An arginine stands among greasy and aromatic side chains on a largely helical face of bacterial ribonuclease HII, an enzyme that cuts RNA paired with DNA. That face is our target site, and the binder is a nanobody of 113 residues.

Target sequence: MNPLYEFDSVFLKNSERIIGVDEAGRGSLAGPVVIAAVILDFKNPIEGINDSKKLTPIKREKLFEQIIQSAIAYKIVEVDVNYIDKYNILQATLKGMFESASAISQPFDLCLIDGNKVPDGLFCPGKSIIHGDTLSASIAAASILAKVYRDRLMRTLDKFYPLYGFAKHKGYGTAQHLTALKLYGPCSIHRKTFSPVSEMMESLIK

Starting nanobody: DVQLVESGGGLVQPGGSLRLSCAASESIDWHVQFAWYRQGPGEQRELVAVIIFGFKAIYADSVKGRFTISRDNAKNMVYLLMSNLRPEDTAVYYCNRDDDDPWGQGTQVTVSS

Numbering runs sequentially along each chain, without an antibody scheme. All structures and binding outcomes here are computational predictions, not measurements.

The arginine is R152. At the start, the binder's CDR2 loop meets it with I52 and F53, while I58 and the framework residues L47 and A60 lie against the target's F160. A script picks the swaps, and each variant is compared with the working design, the best one so far.

## Variant 1: G54T

The CDR2 swap G54T leaves the score about level. Neither glycine nor threonine keeps a lasting contact with the target, so the added side chain seems to have little to do. The binder's W30 slips off the target's I68 at no evident cost, and the starting sequence remains the working design.

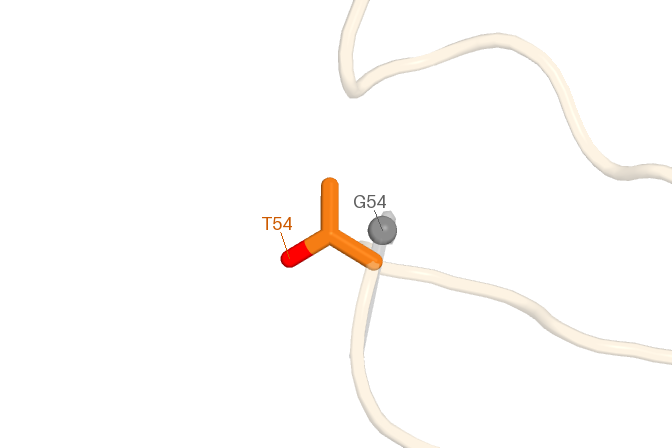
G54T, with no target residue near enough to draw; close-ups show old side chains in gray, new ones in orange and target residues in blue. In every panel, a dashed line is a polar contact in that particular model; a bond that most other predictions lack is treated as absent in the text.

## Variant 2: K56D, I58P, D99S

Combining K56D and I58P in CDR2 with D99S in CDR3 gives a variant that is far inferior by the score. The model cannot place it with confidence. K56 had a salt bridge to the target's E78, which aspartate would be expected to repel, and proline may distort the backbone where I58 met the target's L153, T156 and F160. D99 had no regular partner. The blame cannot be divided.

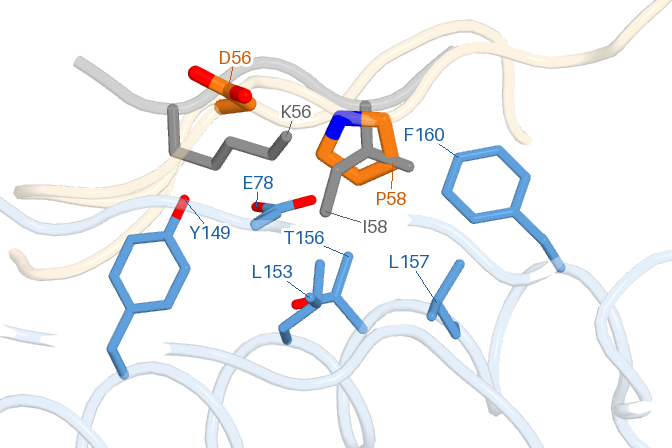
I58P and K56D laid onto the earlier design's pose, near target residues E78, Y149, L153 and F160.

## Variant 3: I58F

On its own, I58F is inferior by the score. The ring keeps isoleucine's contacts with the target's L153, T156 and F160 and adds L157, but the binder's A60 loses F160. Extra bulk may displace a neighbor in this setting, so wider reach need not mean a better fit.

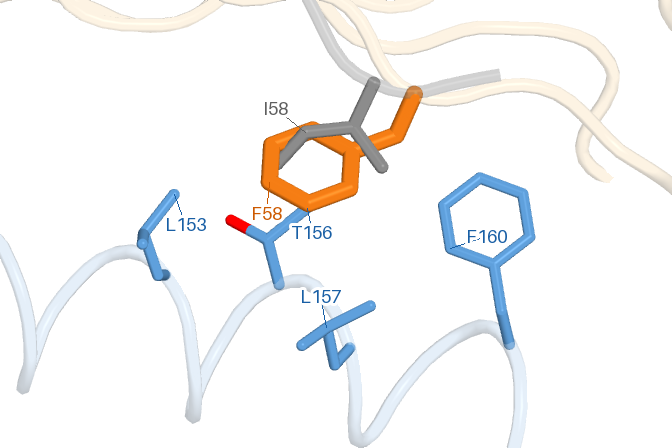
I58F beside the target's L153, T156, L157 and F160.

## Variant 4: F53Y, Y59E, D99F

With F53Y, Y59E and D99F, the score rates the design far inferior. No reliable pose emerges. F53 had nestled among the target's F64, V148, Y149 and R152, where a new hydroxyl might be awkward to bury. Y59 only grazed the target's F160 and D99 had no settled contact, but either swap could still contribute.

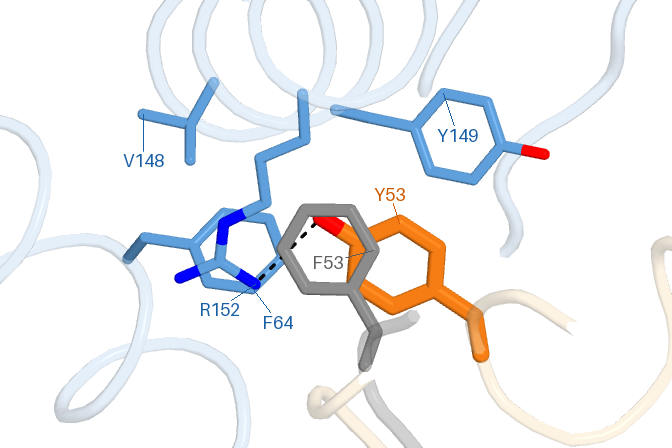
F53Y with the target's F64, V148, Y149 and R152.

## Variant 5: F53Q, F55I, I58H

Three CDR2 swaps, F53Q, F55I and I58H, come out far inferior by the score. The binder's placement is again uncertain. Polar side chains replace the greasy ones facing the target's F64 and F160, and the ring resting on its Y149 is gone. Lost hydrophobic contact is a plausible cause, though no swap is isolated.

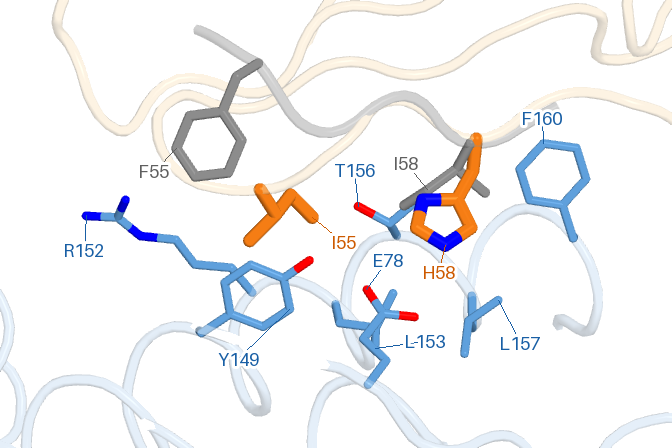
I58H and F55I near the target's Y149, L153, T156 and F160.

## Variant 6: Q33E, G54T, I58L

Together, Q33E, G54T and I58L are superior by the score. In CDR1, Q33 only brushed the target, whereas glutamate forms salt bridges with its R152 and K159. L58 retains isoleucine's contacts and adds the target's L157, while T54 still has no partner. The charge pairing is an attractive explanation, but the gain belongs to the set, and all three enter the working design.

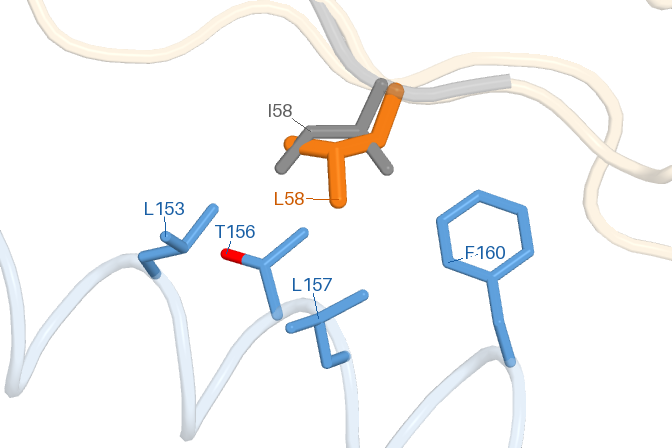
I58L against the target's L153, T156, L157 and F160.

## Variant 7: I52M

Next comes I52M in CDR2, which the score finds superior. Isoleucine touched only the target's R152, while the longer, flexible methionine also reaches Y149 and L153, probably filling the space better. Its neighbors adjust: the binder's H31 gains a hydrogen bond to the target's E65, and E33 gives up the target's K159. M52 is carried forward.

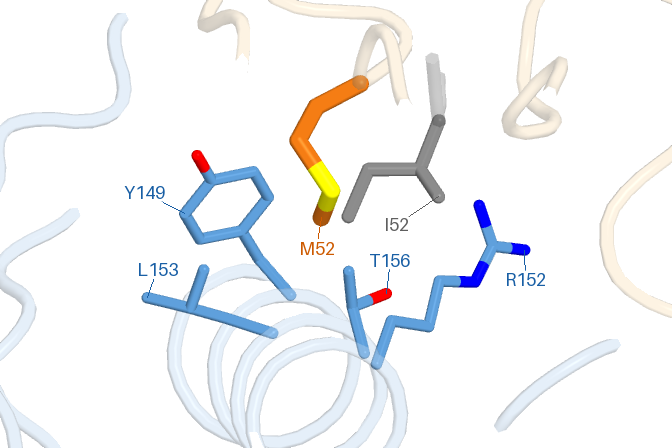
I52M among the target's Y149, R152, L153 and T156.

## Variant 8: M52A

Changing the same position with M52A is far inferior by the score. The model loses confidence in the pose. A lone methyl group could hardly span the target's Y149, R152 and L153 as methionine does, which suggests that this spot needs a long hydrophobic side chain. M52 stays.

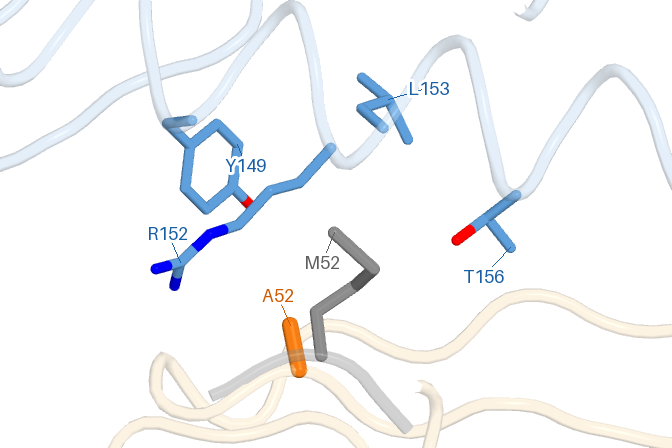
M52A with the target's Y149, R152, L153 and T156.

## Variant 9: E33Y

By the score, E33Y is far inferior to the working design. Tyrosine makes a hydrogen bond to the target's K159 but abandons the salt bridge and close contact with R152. Small gains elsewhere do not compensate. This single swap supports the inference that glutamate earns its place by pairing with the arginine.

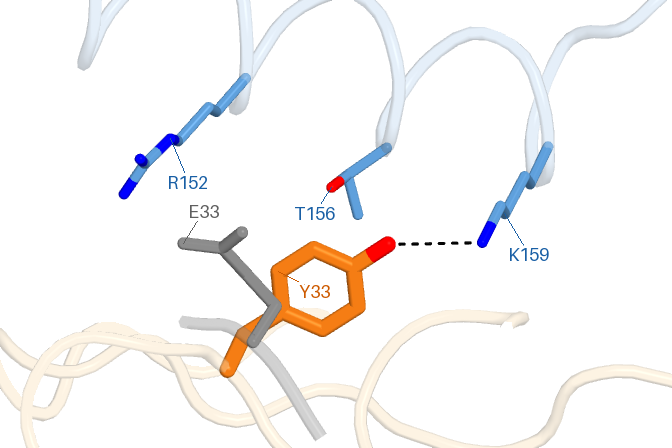
E33Y near the target's R152, T156 and K159.

## Variant 10: E33D, M52L, F53I

The trio E33D, M52L and F53I scores as far inferior. Aspartate keeps the charge but, being shorter, only skims the target's R152. Leucine holds the target's Y149 while losing R152 and L153, and I53 meets the target's F64 and Y149 just as phenylalanine did. Lost reach at 33 and 52 is the likely trouble, showing how chemically conservative swaps can still break contacts.

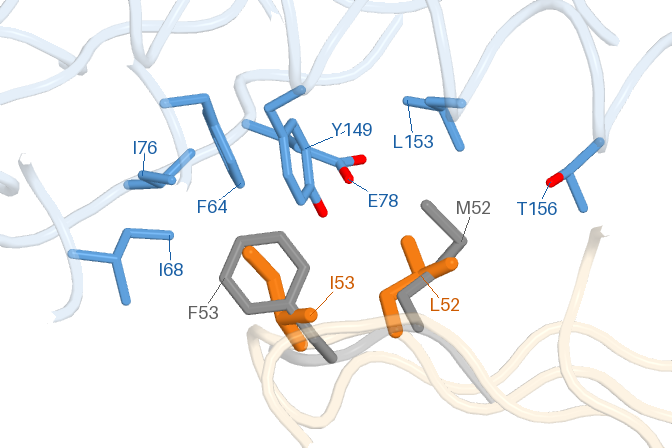
F53I and M52L near the target's F64, I68, Y149 and L153.

## Variant 11: L58F

L58F makes no real difference to the score. The ring adds the target's L153 to leucine's contacts with T156, L157 and F160. Phenylalanine here was a setback in the starting design, so its effect appears to depend on the surroundings, and it helps in neither case. Leucine remains.

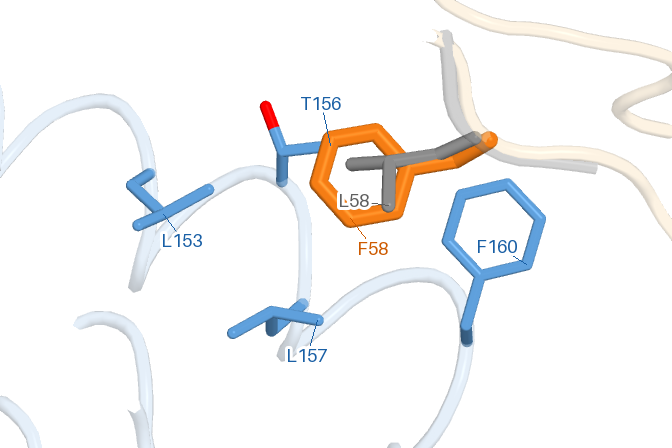
L58F beside the target's L153, T156, L157 and F160.

## Variant 12: D98I

In CDR3, D98I proves superior by the score. Aspartate had a hydrogen bond to the target's T156 and a salt bridge to K159, and isoleucine trades these for nonpolar contact with the same residues. Lysine's long carbon stem can make a good hydrophobic surface, and the binder's neighboring D99 pairs with its charge in this design, which may explain the gain. I98 joins the working design.

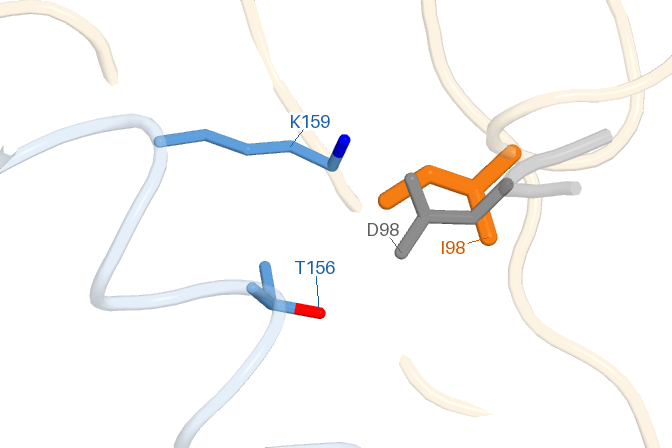
D98I against the target's T156 and K159.

## Variant 13: H31I, F53L, D99S

The score is essentially unchanged by H31I, F53L and D99S. Position 31 loses the target's I68 and a backbone hydrogen bond to R152. L53 keeps the target's F64 but lets go of I68, I76 and Y149, and S99 drops the bridge to K159. The binder's W30 and V32 move in on the target's F64, E65 and I68, perhaps offsetting the losses. None of the swaps is kept.

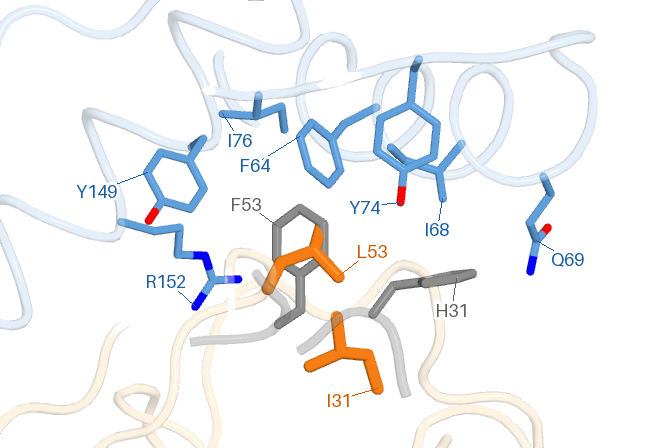
F53L and H31I near the target's F64, I68, I76, Y149 and R152.

## Variant 14: D99Q

Made alone, D99Q is inferior by the score. Neutral glutamine loses the salt bridge to the target's K159 and finds no replacement. The charge therefore seems useful, although the previous variant shed it without a net penalty, possibly because its other swaps compensated.

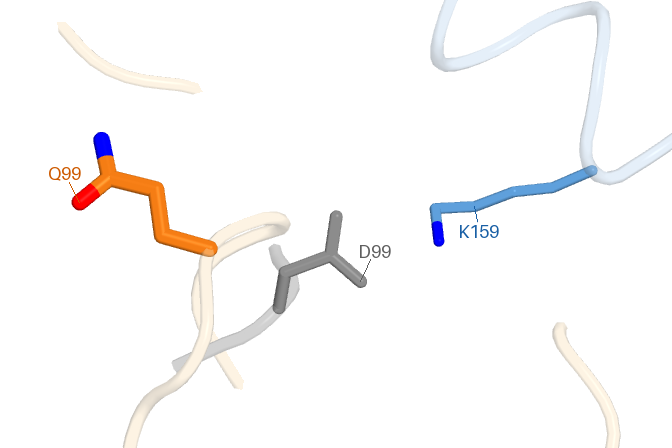
D99Q near the target's K159.

## Variant 15: W30G, F53I, K56H

W30G, F53I and K56H yield a design that is superior by the score. W30 had no consistent contact by this point, and glycine only skirts the target. I53 keeps the target's I68 and Y149 but releases F64 and I76, while H56 replaces the salt bridge to E78 with a hydrogen bond. The binder's V32 now settles against the target's F64, Y149 and R152, perhaps because two bulky rings have made way. All three swaps are kept, with the credit shared.

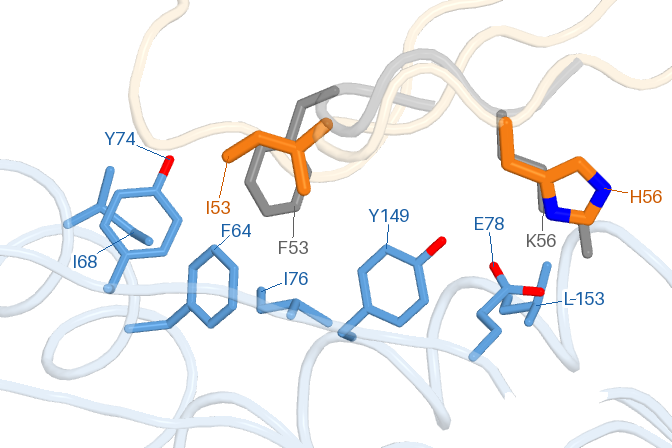
F53I and K56H near the target's F64, I68, E78 and Y149.

## Variant 16: R97W

The CDR3 swap R97W is inferior on the score. R97 sits near the target's R152, and removing that like-charge pairing might be expected to help. Tryptophan finds no lasting partner, however, while the binder's E33 and L58 actually gain contacts. The contacts do not explain the decline, and R97 stays.

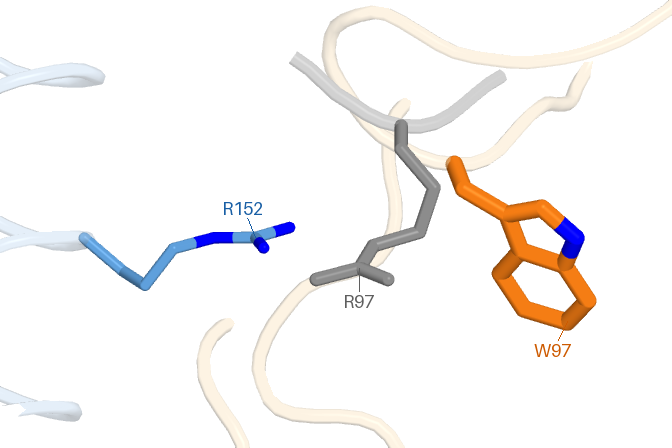
R97W near the target's R152.

## Variant 17: H31Q

With H31Q in CDR1, the score holds about steady. Glutamine turns a faint touch on the target's E65 into a hydrogen bond, and the binder's I98 gains a backbone hydrogen bond to the target's R152. Such bonds may merely replace ones made to water. H31 is retained.

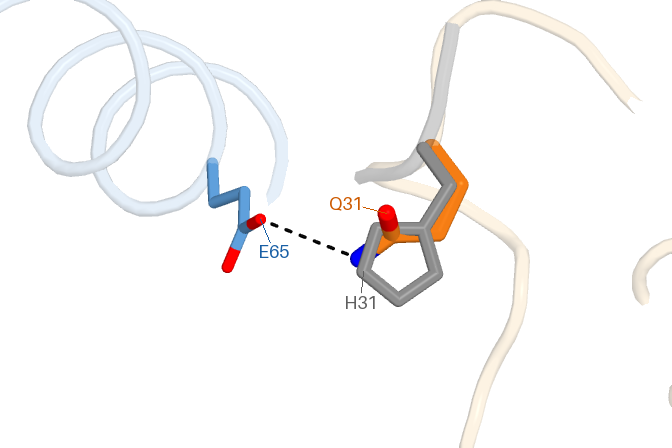
H31Q beside the target's E65.

## Variant 18: L58I

Restoring the original residue with L58I gives a near tie by the score. Both side chains rest on the target's F160, so the two shapes seem interchangeable in this design. Leucine stays in place.

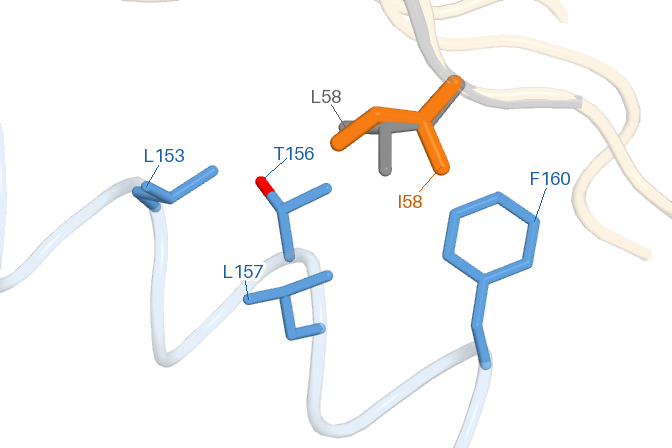
L58I with the target's L153, T156, L157 and F160.

## What this target wants

The best design overall is variant 15, carrying W30G, Q33E, I52M, F53I, G54T, K56H, I58L and D98I. It is far superior to the start by the score, and its predicted interface is confident.

Final nanobody: DVQLVESGGGLVQPGGSLRLSCAASESIDGHVEFAWYRQGPGEQRELVAVIMITFHALYADSVKGRFTISRDNAKNMVYLLMSNLRPEDTAVYYCNRIDDDPWGQGTQVTVSS

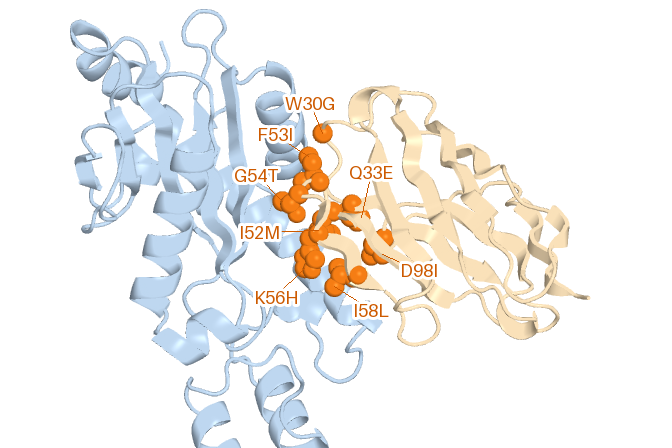
The final complex, with the target in pale blue, the binder in pale orange and side chains that differ from the start as orange spheres.

The predictions favor hydrophobic cover across the site. The binder's position 52 wants a long, flexible side chain such as methionine against the target's Y149 and L153. V32 and I53 cover the target's F64, I68 and Y149, and T54, initially idle, ends up touching I76 and hydrogen bonding to Y149. The target's F160 takes the binder's L47, V50 and either leucine or isoleucine at 58.

The model also favors well-placed acids: glutamate at binder position 33 for the target's R152, and aspartate at 99 for its R155 and K159. Next door at 98, isoleucine against K159 does better than another acid. Position 56 offers the target's E78 a hydrogen bond donor, histidine in the final design.

The swaps to avoid, on these predictions, are alanine at 52, tyrosine at 33, glutamine at 99 and tryptophan at 97, while phenylalanine at 58 brings no benefit. Polar residues at 53 and 58 and an acid at 56 are suspect, though they appear only in combinations. Throughout, an added contact is no guarantee of stronger predicted binding.